Mutations in a minibinder designed against SarZ

The target is the HTH-type transcriptional regulator SarZ from an Acidimicrobiia bacterium.

Target sequence: MTLQESVTCLDGAIALGVRREVKRHNLHANEFAVLQLFAKRDEWSATQLLDHLDIDPSRMSRLVAKMVDNRLLRRRRGRTDRRVVYLTLTDRGSQLAEEISKQMNAHEAMLLRGVGTRELAGFQSTTAKIKKNLQKLE

Starting binder: SRIKELKEELEYYKRLLSEVNKKVNELENKLEDIEDKMKAKMIKNGGKVDEELKKEYIKIFYERDKYFDEFDELYAKYDKVEAELIKELIKEN

Co-folded model of the target and the binder:
Amino acid sequence: MTLQESVTCLDGAIALGVRREVKRHNLHANEFAVLQLFAKRDEWSATQLLDHLDIDPSRMSRLVAKMVDNRLLRRRRGRTDRRVVYLTLTDRGSQLAEEISKQMNAHEAMLLRGVGTRELAGFQSTTAKIKKNLQKLE
Amino acid sequence: SRIKELKEELEYYKRLLSEVNKKVNELENKLEDIEDKMKAKMIKNGGKVDEELKKEYIKIFYERDKYFDEFDELYAKYDKVEAELIKELIKEN
């Protein structure tokens, strides 16, 4: 099995959980992706979100407007530099993001059944080395 | 009924919130466009900011900030009505 085939298999396994949660909560895939990013950080600018999503700026603008309309996000002005606009979760958005995270964690736990701690650490180490080699390619 | 009135009030605020959100999005797009023009002209002008574009940017920036304030005020009103509606629905059970 090639590296490409292995990555495709793992991506498909994660995607099953993502599609389930997207359908359950009547979300678009990009809305789901934004909600997941808030597990890492309490606030994001639109530019910061663009770095993590494979969409153009006009689609990001429409995505943000839709999520604000659905009361998942709110806009907040930067306290130091008011030219910067941050996005934060509403209470509703926070509850949804937390539920999604719980379900995705449970999904990953099921995928990792029978996978030992050393096996997982070895996979993570291999991934880190591959990432390092990619940086050398420029 | 009280519940019907509260539901209608929620829909009213929801419409207002959507209108303000749309306006904010439009103004943010304008600010981005003006920033792009300012950067392009700065390159041509040896690093100097076009003063007319700067004045336009400032004008739209403050207009957008007014809508941010309006959105926050409407959102608080929506939350208050929603909390009251939930209270009334609990009483009916």
């Amino acid at each position: 099995m090639t590296l490409q085939e292995s990555v495709t298999c793992l991506d498909g396994a994660i995607a099953l959980g993502v599609r389930r949660e997207v359908k359950r909560h009547n979300l678009h895939a990009n809305e789901f992706a934004v909600l997941q990013l808030f597990a890492k950080r309490d606030e994001w600018s639109a530019t910061q979100l663009l770095d993590h999503l494979d969409i153009d700026p006009s689609r990001m603008s429409r995505l943000v407007a839709k999520m604000v309309d659905n009361r998942l996000l709110r806009r907040r002005r930067g306290r130091t530099d008011r030219r910067v606009v941050y996005l934060t979760l509403t209470d509703r958005g926070s509850q949804l993001a937390e539920e999604i995270s719980k379900q995705m964690n449970a999904h990953e736990a099921m995928l990792l059944r029978g996978v030992g701690t050393r096996e997982l650490a070895g996979f993570q180490s291999t991934t880190a080395k591959i990432k390092k080699n990619l940086q050398k390619l420029e | 009924s009280r519940i019907k009135e509260l539901k209608e009030e929620l829909e009213y605020y929801k419409r207002l919130l959507s209108e303000v959100n749309k306006k904010v999005n439009e103004l943010e797009n304008k600010l981005e466009d003006i920033e792009d023009k300012m950067k392009a002209k700065m390159i041509k002008n040896g690093g100097k900011v076009d003063e007319e574009l700067k004045k336009e940017y400032i004008k739209i920036f403050y207009e957008r900030d007014k809508y941010f304030d309006e959105f926050d005020e409407l959102y608080a009103k929506y939350d208050k009505v929603e909390a009251e509606l939930i209270k009334e629905l609990i009483k009916e059970n």

All structures and rankings here are computed predictions of the interface, and none has been tested by experiment.

Round 1. Glu32Val alters a residue in the binder's first helix that only grazes target Pro57. The variant ranks worse than the starting design, which remains the current lead. It has no reliable docked position, and so faint an original contact does not explain the loss.

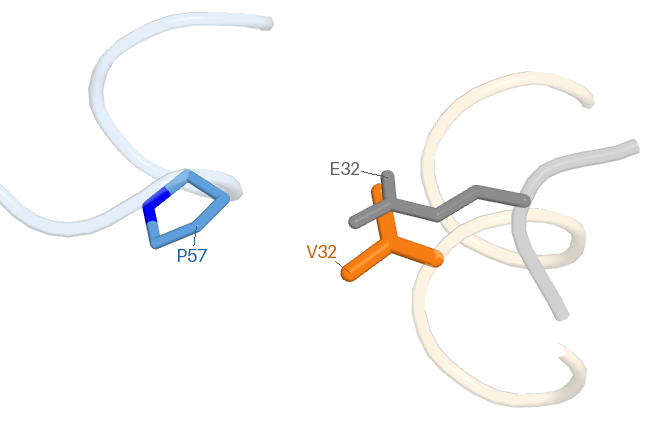
Glu32Val beside target Pro57, with the old side chain in gray, the new one in orange and target residues in blue. Only one of the repeated predictions is pictured each time, with dashes for its possible hydrogen bonds; only those that persist from model to model count as bonds in the text.

Round 2. Phe61, in the binder's second helix, rests against the target's loop residues Arg82 and Arg83 and is mutated to tyrosine. Phe61Tyr is expected to hurt badly and is dropped. The complex can no longer be modelled with confidence, perhaps because the added hydroxyl finds neither room nor a partner against this loop.

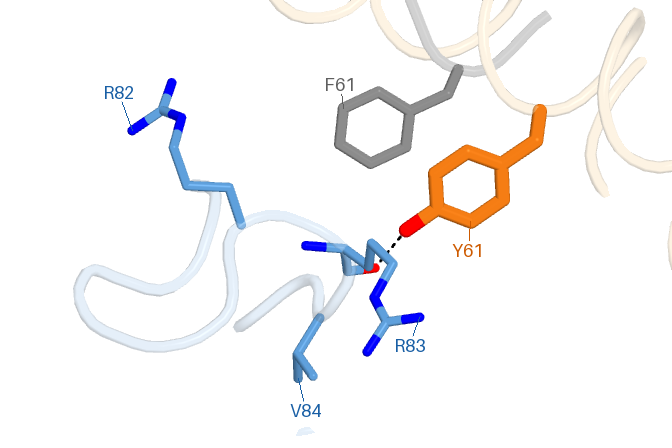
Phe61Tyr with target Arg82, Arg83 and Val84.

Round 3. Phe68Met replaces a second-helix ring that lies on the target's strand residues Arg75, Arg77 and Val85. This design ranks far better and becomes the current lead. Methionine keeps those partners and adds target Arg76, although binder Phe61 loses its packing against Arg82. A flexible, nonpolar chain probably fits among the arginine stems and the valine better than a rigid ring.

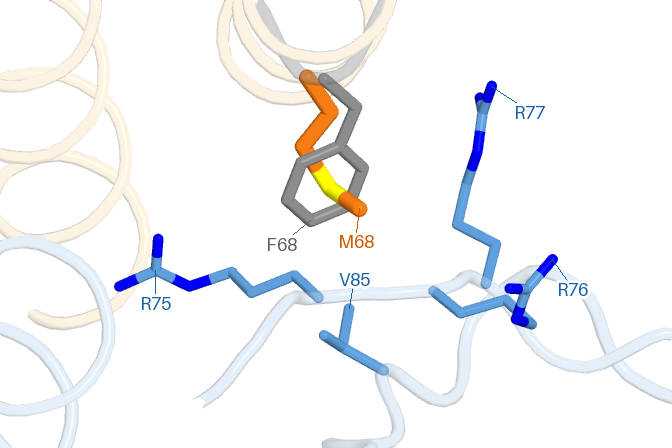
Phe68Met with target Arg75, Arg76, Arg77 and Val85.

Round 4. Asn29Glu changes a first-helix residue that hydrogen-bonds to Ser61, on a target helix. The ranking barely moves, and Asn29 stays. Glutamate preserves the bond and also leans against the serine, suggesting that either polar side chain can serve.

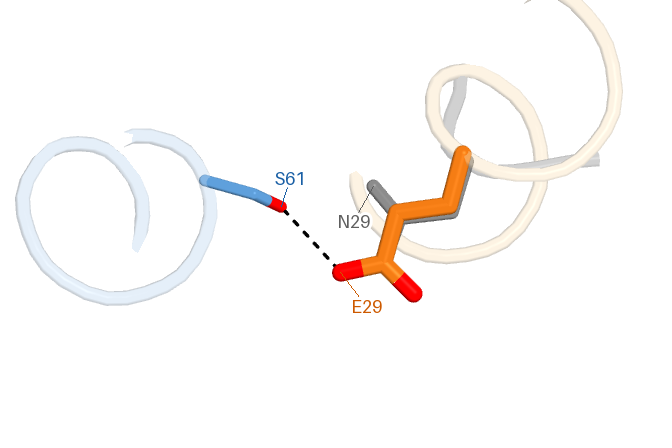
Asn29Glu with target Ser61.

Round 5. In the second helix, Phe71Leu shrinks a side chain that sits against Val68 of a target helix. The variant ranks level with the current lead and is not kept. Leucine leaves Val68 and only brushes target Arg75. Elsewhere, binder Lys14 meets target Arg71, and binder Asn21 and Asn25 gain hydrogen bonds to Arg75 while losing their contacts with target Ala65. Binder Asp65 also stops packing against Arg77. These gains and losses may cancel.

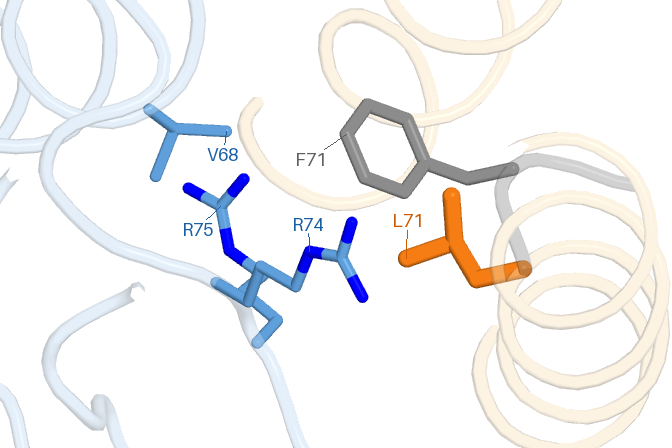
Phe71Leu with target Val68, Arg74 and Arg75.

Round 6. Binder Asp69, in the second helix, forms a salt bridge with target Arg77, and Asp69Arg reverses its charge. The result ranks far worse, so the aspartate is retained. The new arginine makes no lasting contact with the target. Losing the bridge and bringing positive charge toward an arginine-rich strand probably both contribute.

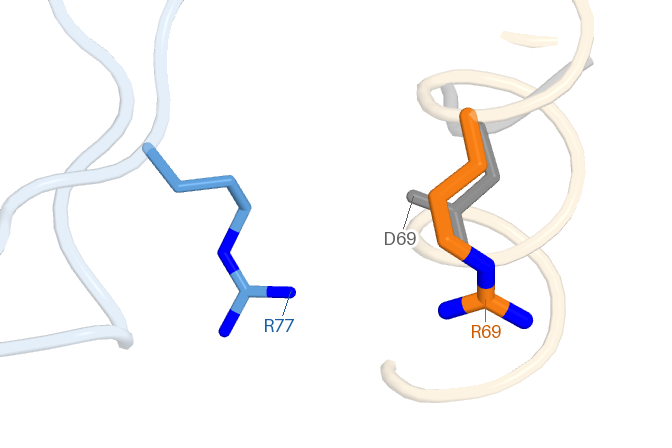
Asp69Arg with target Arg77.

Round 7. Arg64Ile mutates a second-helix residue in light contact with target Arg83 and Val85. It is expected to hurt, and the current lead stands. Isoleucine has no stable partner on the target, though binder Phe61 regains its packing against Arg82. The shorter, branched chain may simply lack the reach that this position needs.

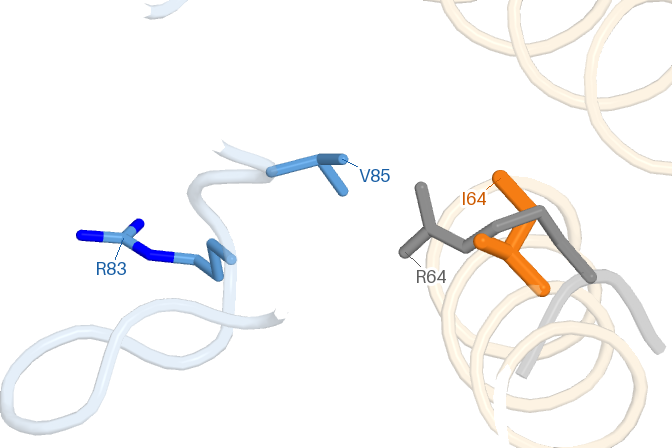
Arg64Ile with target Arg83 and Val85.

Round 8. Met68Gln places an amide where the second-helix methionine nestles among target Arg75, Arg76, Arg77 and Val85. The design ranks far worse and is set aside. No dependable binding arrangement is predicted. Glutamine is flexible and close to methionine in size, so its polarity is the likely problem on this patch.

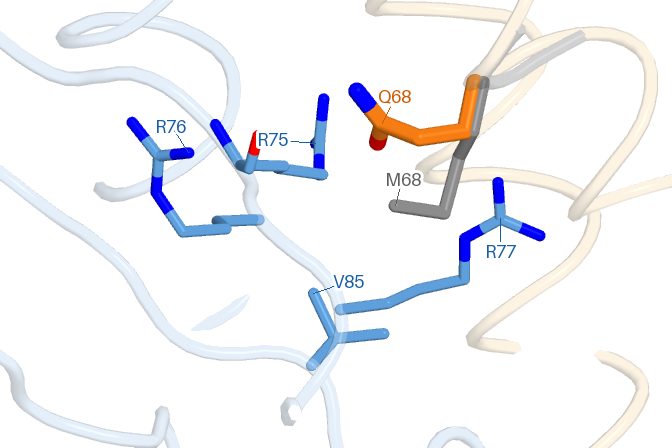
Met68Gln, laid onto the earlier design's pose, with target Arg75, Arg76, Arg77 and Val85.

Round 9. Met68Tyr puts a phenol ring in place of the same methionine, which lies across target Arg75 to Arg77 and Val85. This mutation is expected to hurt severely, and Met68 stays. The binder's placement is again uncertain. Taken with phenylalanine and glutamine, the result suggests that the site prefers a side chain that is both pliable and nonpolar, and tyrosine has a stiff ring with a polar tip.

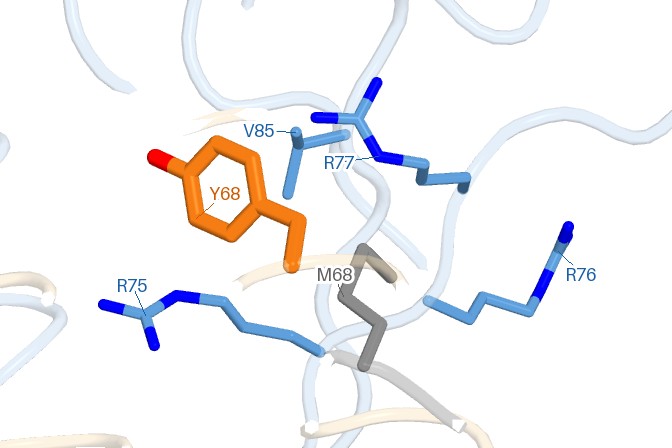
Met68Tyr with target Arg75, Arg76, Arg77 and Val85.

Round 10. Glu28Lys swaps the charge of a first-helix residue that is salt-bridged to target Arg75. Against the current lead it ranks far worse and is discarded. The prediction settles on no trustworthy complex, plausibly because a positive lysine next to Arg75 turns attraction into repulsion.

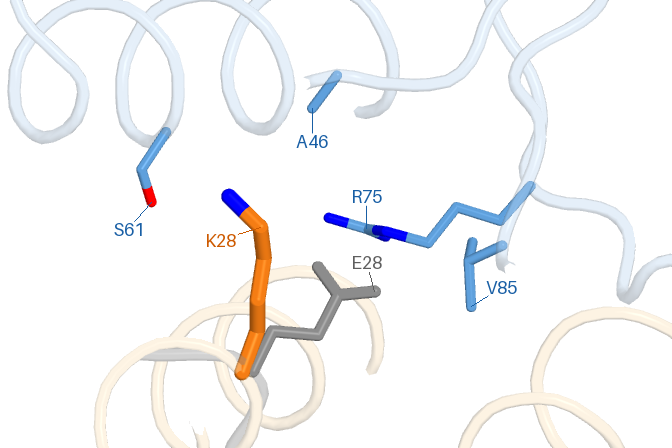
Glu28Lys, laid onto the earlier design's pose, with target Ala46, Ser61, Arg75 and Val85.

Round 11. Asn25Gln lengthens a first-helix residue that hydrogen-bonds to target Ser61 and touches Ala65. The effect is negligible, and Asn25 remains. Glutamine keeps the bond to Ser61, adds one to Arg75 and shifts its packing from Ala65 to Ser61. Both amides appear to suit this polar spot.

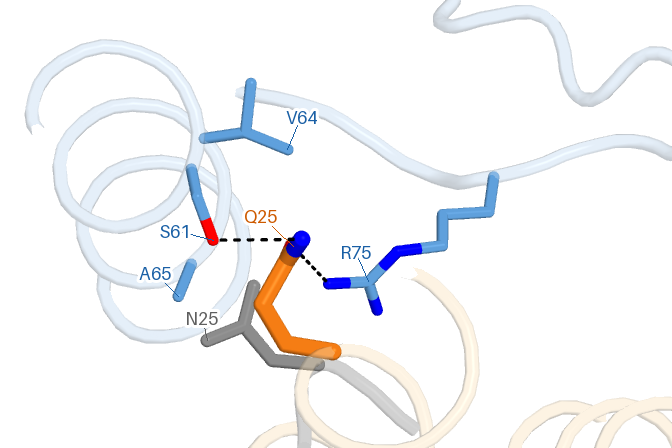
Asn25Gln with target Ser61, Val64, Ala65 and Arg75.

Round 12. Asp72Glu extends a second-helix acid that forms a salt bridge with Arg74 on the target's strand. The two designs rank about the same, and the mutation is not carried forward. Glutamate hardly reaches Arg74, but binder Asp79 gains a salt bridge to target Arg71, which may offset the loss.

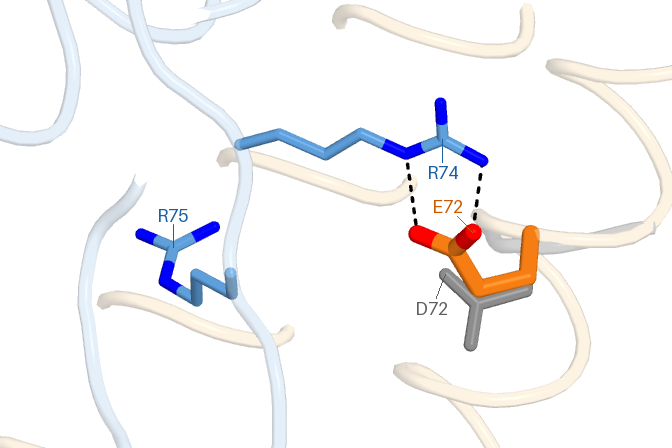
Asp72Glu with target Arg74 and Arg75.

Round 13. Leu27Arg changes a first-helix residue that has no persistent contact with the target. The variant ranks better and takes over as the current lead, carrying Met68 and Arg27. The arginine has no steady target partner either, so the contacts do not account for the gain. An effect on the binder's own surface or helix is possible.

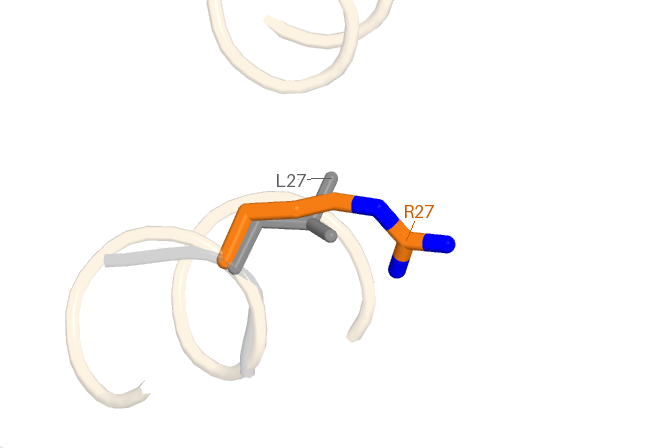
Leu27Arg, with no target residue close enough to be drawn.

Round 14. Tyr75Phe removes the hydroxyl from a second-helix ring that lies against target Arg74. The ranking is essentially unchanged, and Tyr75 is kept. Phenylalanine still covers Arg74 and also touches Thr90 in a target loop, implying that the hydroxyl contributes little here.

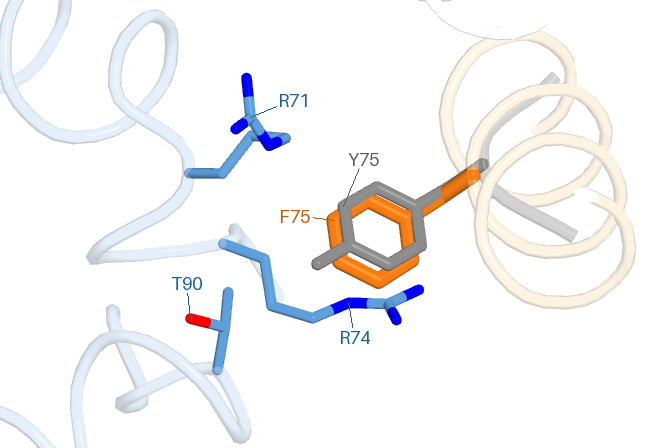
Tyr75Phe with target Arg71, Arg74 and Thr90.

Round 15. Val24, in the first helix, is in contact with target Arg75, and Val24Thr exchanges one of its methyl groups for a hydroxyl. The mutation is expected neither to help nor to hurt, so valine stays. Threonine makes the same contact, probably because it has nearly the same branched shape.

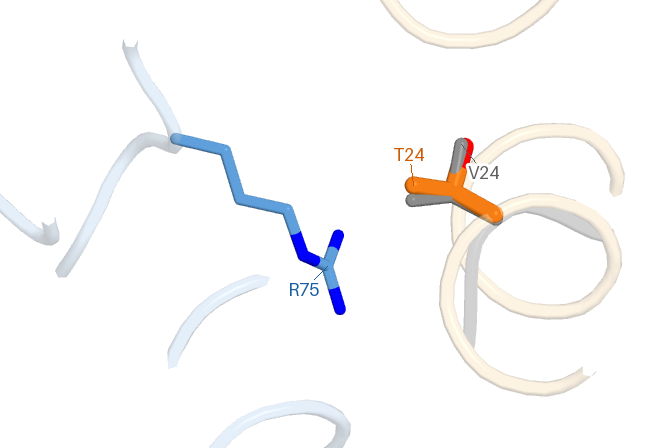
Val24Thr with target Arg75.

Round 16. Glu28Ile substitutes a nonpolar side chain for the first-helix glutamate that pairs with target Arg75. It ranks better and becomes the current lead. Isoleucine packs against Arg75 and Val85, while binder Asn25 gains a hydrogen bond to Arg75. Covering the patch that Met68 also touches seems to outweigh the lost salt bridge. Since an uncharged residue does well here, the earlier result with lysine probably reflects its positive charge more than the missing acid.

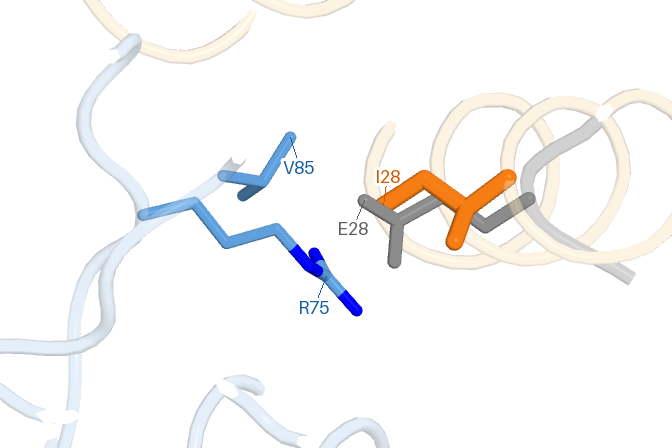
Glu28Ile with target Arg75 and Val85.

The best design overall carries Phe68Met, Leu27Arg and Glu28Ile. It ranks far better than the starting binder, and its interface is predicted with confidence.

Final binder: SRIKELKEELEYYKRLLSEVNKKVNERINKLEDIEDKMKAKMIKNGGKVDEELKKEYIKIFYERDKYMDEFDELYAKYDKVEAELIKELIKEN

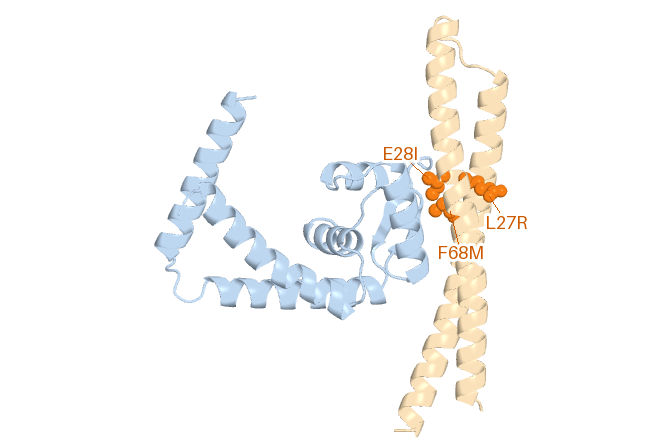
The final complex, with the target in pale blue, the binder in pale orange and the side chains that differ from the start as orange spheres.

Against this target, the predictions favor nonpolar cover over Val85 and the neighboring arginine stems, supplied by a flexible methionine at binder position 68 and an isoleucine at 28. They also favor phenylalanine at 61 against the Arg82 and Arg83 loop, and a long arginine at 64, which in the final model hydrogen-bonds to that loop's backbone. Acids border this region, with binder Asp69 pairing with target Arg77, Asp72 with Arg74, and the unvaried Asp65 with Arg77 and Arg82. Arginine is preferred to leucine at binder position 27, for reasons the contacts do not reveal.

Along the target helix, binder Asn21, also unvaried, bonds to Asp69 and the backbone of Ala65, while polar side chains at binder positions 25 and 29 bond to Ser61. Those two positions tolerate conservative changes, as do 24, 71, 72 and 75. The predictions argue most strongly against positive charge at binder positions 28 and 69, glutamine or an aromatic ring at 68, and tyrosine at 61, and more moderately against valine at 32 and isoleucine at 64.